Biochemist: The target is nicotinamidase, the enzyme that converts nicotinamide to nicotinic acid. Where does our 70-residue minibinder sit on it?

Target: MKALIVVDVQNDFCPGGALAVPEGDKIIDPINKLIKQFEADELPIVFTRDWHPKNHISFKSNGGIWPEHCVAGTVGAEFHKDIYFPSVAILVSKATEYDKEAYSGFQGTGLASWLRQIDVDEVIVGGLATDYCVKNTVLDALKLGFKVSIVSEAIRAVNLNKNDGELAINEMKQKGVKFI

Starting binder: MKDFKKDRVELEALGDNGIKIYFDLGKIDKHPKLLIKLLKYAIKIAEDKDIEYVEYLKEILEEVIEKINQ

Structure prediction before any mutation:
Amino acid sequence: MKALIVVDVQNDFCPGGALAVPEGDKIIDPINKLIKQFEADELPIVFTRDWHPKNHISFKSNGGIWPEHCVAGTVGAEFHKDIYFPSVAILVSKATEYDKEAYSGFQGTGLASWLRQIDVDEVIVGGLATDYCVKNTVLDALKLGFKVSIVSEAIRAVNLNKNDGELAINEMKQKGVKFI
Amino acid sequence: MKDFKKDRVELEALGDNGIKIYFDLGKIDKHPKLLIKLLKYAIKIAEDKDIEYVEYLKEILEEVIEKINQ
Repeated sequence: MKALIVVDVQNDFCPGGALAVPEGDKIIDPINKLIKQFEADELPIVFTRDWHPKNHISFKSNGGIWPEHCVAGTVGAEFHKDIYFPSVAILVSKATEYDKEAYSGFQGTGLASWLRQIDVDEVIVGGLATDYCVKNTVLDALKLGFKVSIVSEAIRAVNLNKNDGELAINEMKQKGVKFI
Repeated sequence: MKDFKKDRVELEALGDNGIKIYFDLGKIDKHPKLLIKLLKYAIKIAEDKDIEYVEYLKEILEEVIEKINQ
């Protein structure tokens, strides 16, 4: 059985947010199409989110590389208002401890146990950002034995370095991820 | 009794850090097959941890199953 994983489609990662991903909002329409399809087929839908304490180790003020973003309970951490939220969903909050970074939705969470228990063996992935949370979630899913596909139109990269998104896509392809 | 939003139930997966299960109480008959799978696992976790709201979860599960059979 397949599940949809929607990675970190949060206000701070979209235009106008504290850590805006270039064209991050362009993934919303293709993601909503997938959410509606999976809902109609009674297939599991997972939403991951960064859910940081105010003084998270990833922030520049604490020696990290990122501006302050996705602080738990703030507007920045909310899912984008135009995301279709289904009547049944699995929500994953990640990187919630001040001294731990977690780009992957599987890292330090119960996600793998829940997916296995409901007979999921394949994940379809979209979200933000190609070169960070999407890549890390996908690579963990592969290590855990899931089949993985990415919806190409439903990802966007940070590109701190010019080609980071392209390099991330190439690494995932090399490891057996289907791009659809 | 857990404090739930009027038309939504949020289940925190005890021992499975960071997981919440969302479902709409007004729409339990719309996608019952998936909801049954999620509720069965939530009940298993709640029983293993001696969680007080396990009986509430079982009542929801019975209601979903009953609506499928109508």

Structural biologist: It pairs a strand with the edge of the target's sheet and lays a helix over the neighboring surface. All structures and outcomes here are predicted, not measured. Each mutant is compared with the template, the best binder so far.

Biochemist: Take binder lysine 20 to arginine and lysine 27 to isoleucine. Lys20 pairs with target Leu91 near Arg49, while Lys27, in a loop, touches target Ser87. What happens?

Structural biologist: The mutant ranks worse. Both positions keep their partners, and arginine leaves like charges close together. Binder His31 loses its hydrogen bond to target Glu39, but neither swap can be blamed alone.

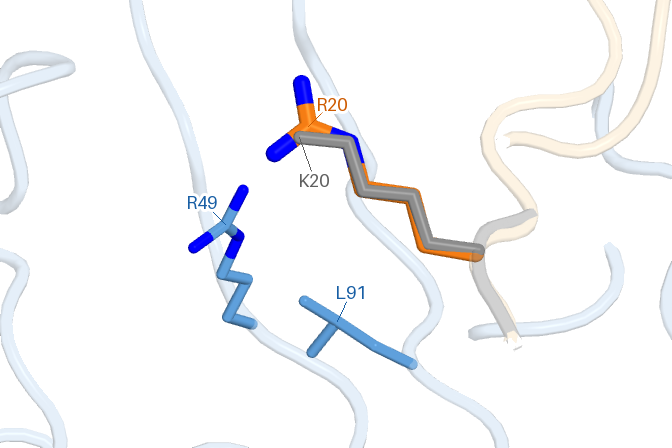
Lysine 20 to arginine, with the old side chain gray, the new orange, and target Arg49 and Leu91 blue. Throughout, dashed lines are the polar contacts of just the one model drawn; the description keeps to bonds found in a majority of the models.

Biochemist: And glycine 18 to asparagine with proline 32 to alanine? Gly18 shares a backbone hydrogen bond with target Ser93; Pro32, in the helix, grazes target Glu42.

Structural biologist: It ranks about the same. Asn18 adds hydrogen bonds to target Ser93 and Thr96, while the helix backbone loses its bonds to Glu42. Gains and losses may cancel.

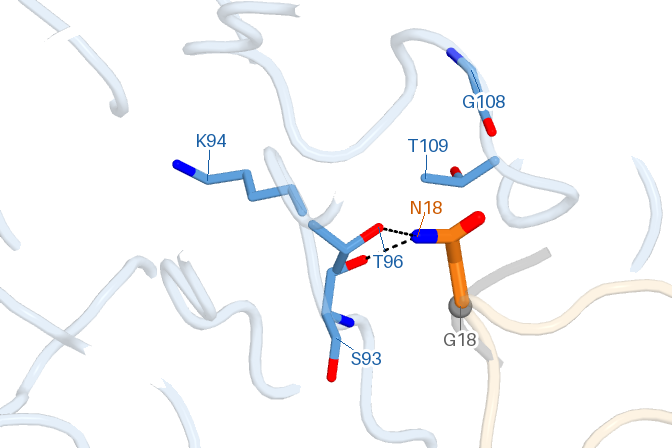
Glycine 18 to asparagine, near target Ser93, Thr96 and Thr109.

Biochemist: What about lysine 37 to phenylalanine? This helix lysine rests against target Ile118.

Structural biologist: That ranks far worse. The binder can no longer be placed reliably, so there are no contacts to explain why.

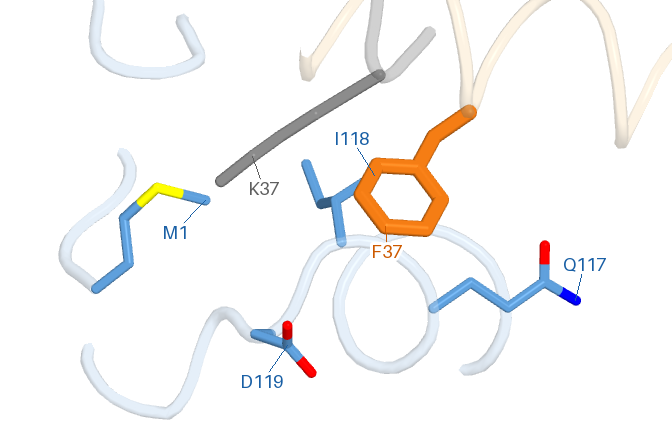
Lysine 37 to phenylalanine, beside target Gln117, Ile118 and Asp119.

Biochemist: Suppose we combine leucine 34 to arginine with lysine 37 to histidine. Leu34, early in the helix, nestles against target Glu42, Pro44 and Val88; Lys37 meets target Ile118.

Structural biologist: The pair ranks far worse. His37 retains Ile118, while Arg34 bonds to the backbone of target Leu43 but leaves Pro44 and Val88. A charge may suit that nonpolar patch poorly, though either swap could be responsible.

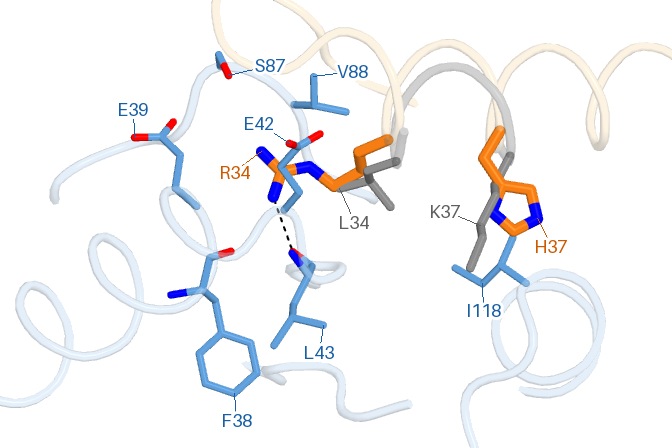
Leucine 34 to arginine and lysine 37 to histidine, with target Glu42, Leu43, Val88 and Ile118.

Biochemist: How does phenylalanine 23 to leucine fare? This strand residue only brushes target Ser87 and Val88.

Structural biologist: The ranking hardly moves. Leucine brushes the same residues, suggesting the ring is dispensable.

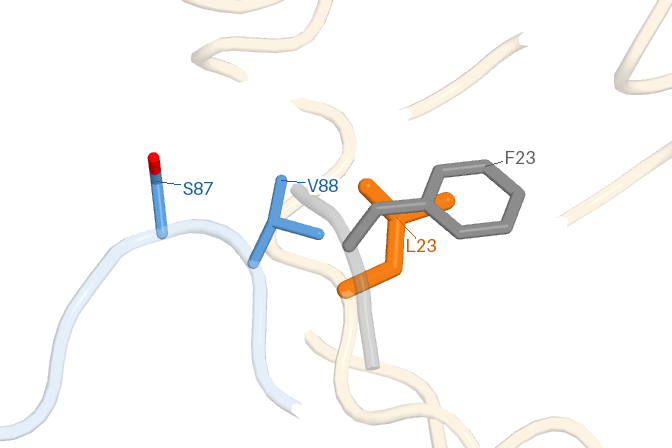
Phenylalanine 23 to leucine, near target Ser87 and Val88.

Biochemist: In the loops, what of asparagine 17 to leucine and histidine 31 to phenylalanine? Asn17 bonds through its backbone to target Gly110. His31 touches target Glu39 and Glu42, bonding to the former's backbone.

Structural biologist: This mutant ranks about level. Leu17 keeps the backbone bond, which needs no particular side chain. Phe31 loses its hydrogen bond but reaches target Ser87 and Val88, perhaps compensating.

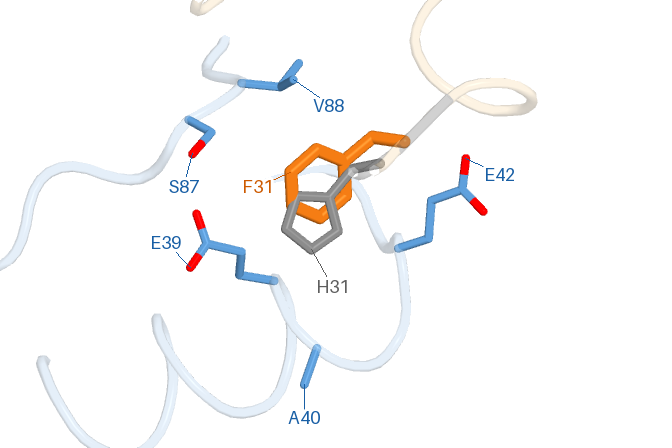
Histidine 31 to phenylalanine, among target Glu39, Glu42, Ser87 and Val88.

Biochemist: Consider phenylalanine 23 to glutamine with leucine 38 to glutamine. Phe23 skims target Ser87 and Val88, and Leu38 presses from the helix onto target Ile90, Trp114 and Ile118.

Structural biologist: It ranks far worse, despite hydrogen bonds from Gln23 to the Ser87 backbone and from Gln38 to Trp114. Burying polar amides probably costs more than those bonds repay, though the swaps aren't separated.

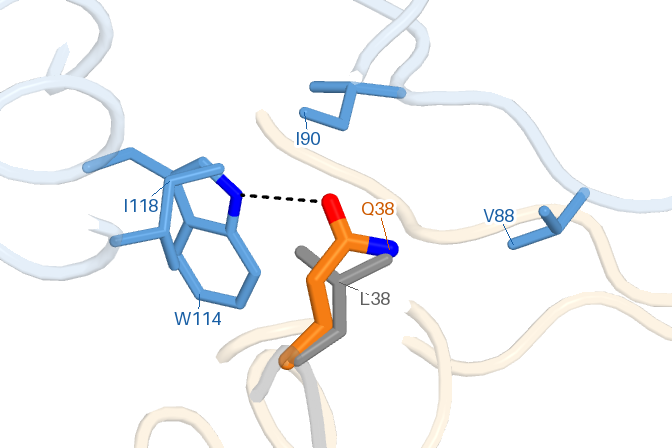
Leucine 38 to glutamine, with target Ile90, Trp114 and Ile118.

Biochemist: And isoleucine 19 to lysine plus leucine 34 to tyrosine? From the strand, Ile19 contacts target Val92, Gly110, Leu111 and Trp114. Leu34 meets target Glu42, Pro44 and Val88.

Structural biologist: That ranks worse, and the binder shifts. Lys19 leaves the hydrophobic patch for a salt bridge with target Glu97, near target Lys100, and Tyr34 lies against target Leu43, Pro44 and Ile118. Strand pairing at target Leu91 breaks, which may explain the drop.

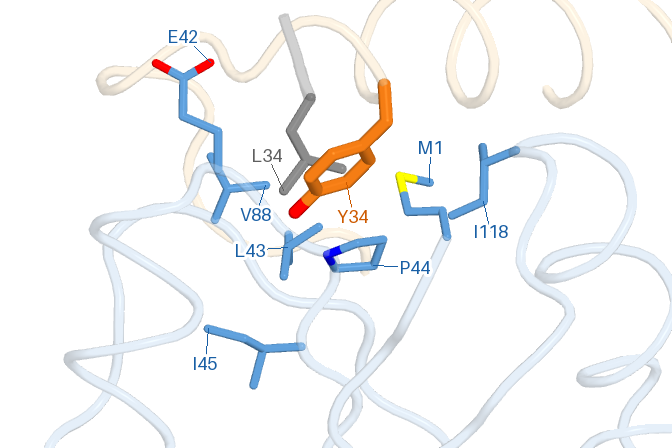
Leucine 34 to tyrosine, near target Leu43, Pro44 and Ile118.

Biochemist: What about lysine 27 to arginine with histidine 31 to serine? Lys27 touches target Ser87, and His31 target Glu39 and Glu42.

Structural biologist: This ranks better and replaces the starting binder as the template. Arg27 forms a salt bridge with Glu39 and hydrogen bonds to target Tyr84 and the Phe85 backbone. Ser31 touches target Glu42 and Val88. Arginine's broad guanidinium group can engage several partners, and the smaller serine may make room, but neither earns the credit alone.

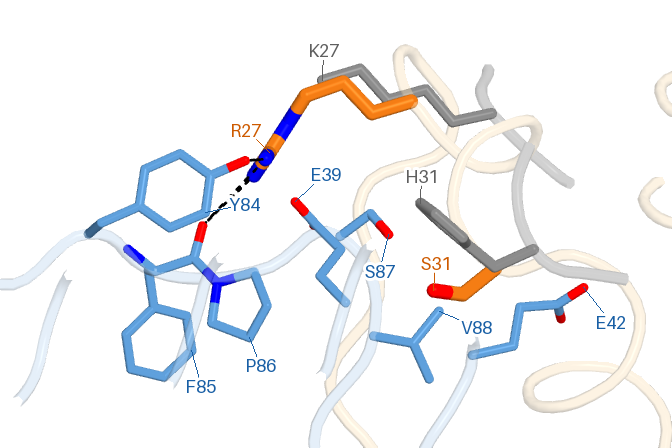
Lysine 27 to arginine and histidine 31 to serine, with target Glu39, Glu42, Tyr84 and Phe85.

Biochemist: How about alanine 13 to glutamine in a loop, and alanine 42 to leucine in the helix? Both alanines touch target Trp114.

Structural biologist: The rank is essentially unchanged. Both replacements still touch Trp114, and Gln13 adds a hydrogen bond to it, with no evident benefit.

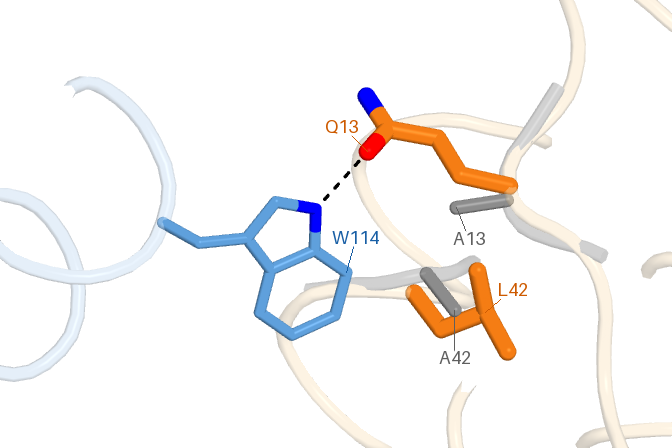
Alanine 13 to glutamine and alanine 42 to leucine, around target Trp114.

Biochemist: Within the helix, take leucine 34 to histidine and isoleucine 45 to methionine. Leu34 sits on target Pro44 and Val88, and Ile45 on target Trp114.

Structural biologist: It ranks about even. His34 keeps leucine's partners, whereas arginine and tyrosine both lost Val88, so fit may matter more than strict hydrophobicity. Met45 makes no lasting target contact.

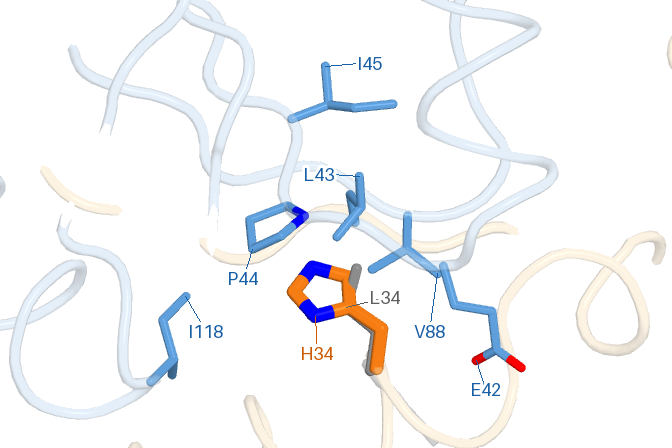
Leucine 34 to histidine, beside target Glu42, Pro44 and Val88.

Biochemist: What does isoleucine 19 to tryptophan do, where Ile19 meets target Val92, Gly110, Leu111 and Trp114?

Structural biologist: The mutant ranks far worse. Trp19 holds on to Val92 and Trp114 but loses Gly110 and Leu111. Being hydrophobic is apparently not enough; the ring is probably too bulky to settle in.

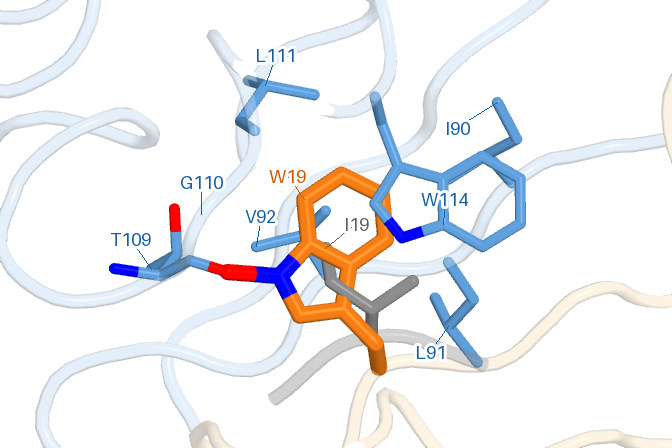
Isoleucine 19 to tryptophan, among target Val92, Gly110, Leu111 and Trp114.

Biochemist: And lysine 33 to histidine? Near the helix's start, Lys33 touches target Glu42 and bonds to it through the backbone.

Structural biologist: There's little change in rank. His33 keeps those contacts and adds a side-chain hydrogen bond to Glu42, which may merely replace one to water.

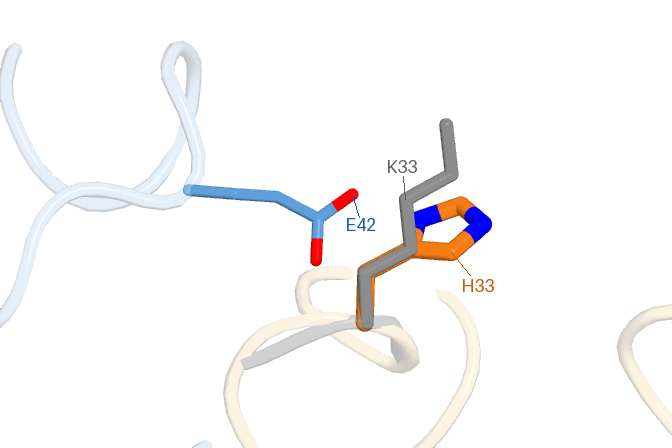
Lysine 33 to histidine, next to target Glu42.

Biochemist: What follows from alanine 13 to aspartate with proline 32 to alanine? Ala13 touches target Trp114, and Pro32 now leans on target Glu42.

Structural biologist: It ranks worse. Neither new residue stays in contact, and the helix backbone loses its bonds to Glu42. The earlier mutant carrying Ala32 lost those too yet held its rank, which casts suspicion on aspartate's charge near Trp114. However, both the template and the companion swap differed then.

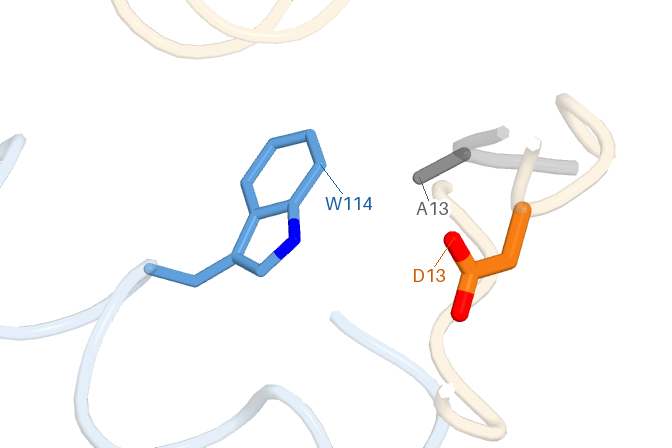
Alanine 13 to aspartate, with target Trp114.

Biochemist: What about aspartate 16 to leucine? This loop residue touches target Gly110 and Trp114, hydrogen-bonding to the tryptophan.

Structural biologist: It ranks better and becomes the template. Leu16 gives up that bond and covers target Gly110, Ser113 and Trp114, so a nonpolar side chain probably suits this surface more than a charge. The gain comes even though binder Arg27 loses its salt bridge.

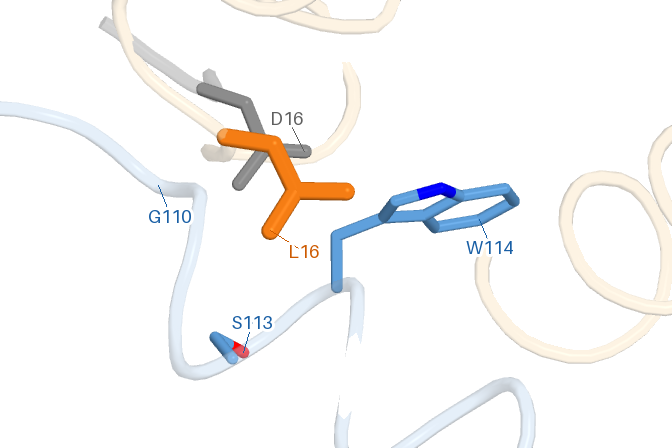
Aspartate 16 to leucine, beside target Gly110, Ser113 and Trp114.

Biochemist: And glycine 18 to asparagine by itself? Gly18 still pairs with the backbone of target Ser93.

Structural biologist: It ranks much the same, so the template stays. Asn18 again adds hydrogen bonds to target Ser93 and Thr96, while binder Leu16 slips off target Ser113. Extra polar contacts here seem to offer little.

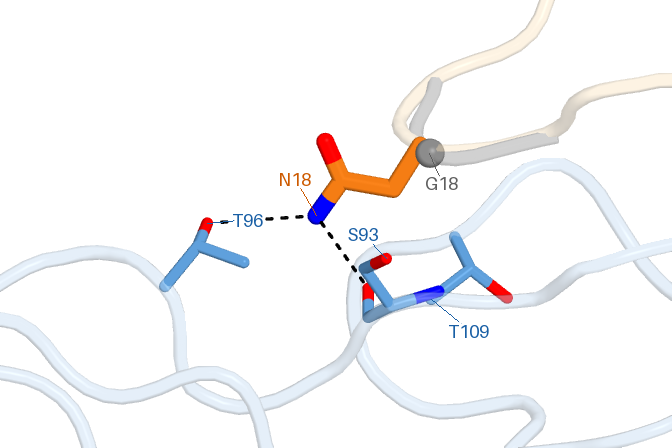
Glycine 18 to asparagine, with target Ser93, Thr96 and Thr109.

Biochemist: Which design is best overall?

Structural biologist: The one carrying aspartate 16 to leucine, lysine 27 to arginine and histidine 31 to serine. It ranks far better than the start, with a confidently predicted interface.

Its sequence: MKDFKKDRVELEALGLNGIKIYFDLGRIDKSPKLLIKLLKYAIKIAEDKDIEYVEYLKEILEEVIEKINQ

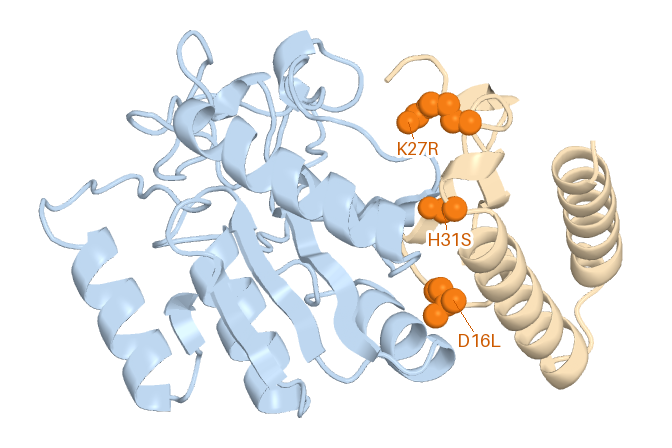
The final complex, target pale blue and binder pale orange, with side chains that differ from the start as orange spheres.

Biochemist: So what does this target want from a binder?

Structural biologist: The predictions favor backbone pairing between binder residues 18 to 24 and the target's edge from Ser87 to Ser93, alongside nonpolar cover for target Trp114. Binder Leu16, Ile19, Ile21, Leu38 and Tyr41 supply much of that cover. Leucine is preferred over aspartate at 16, and compact isoleucine over tryptophan at 19.

At the other end, they favor binder Arg27 together with Ser31, and a leucine-sized residue at 34 lying on target Pro44 and Val88. They also favor keeping binder Lys37, although the contacts don't say why.

They disfavor phenylalanine at 37 and, less certainly because those swaps came in pairs, charges at 13, 19 or 34 and glutamines at 23 and 38. Added hydrogen bonds alone are a poor guide to a better rank.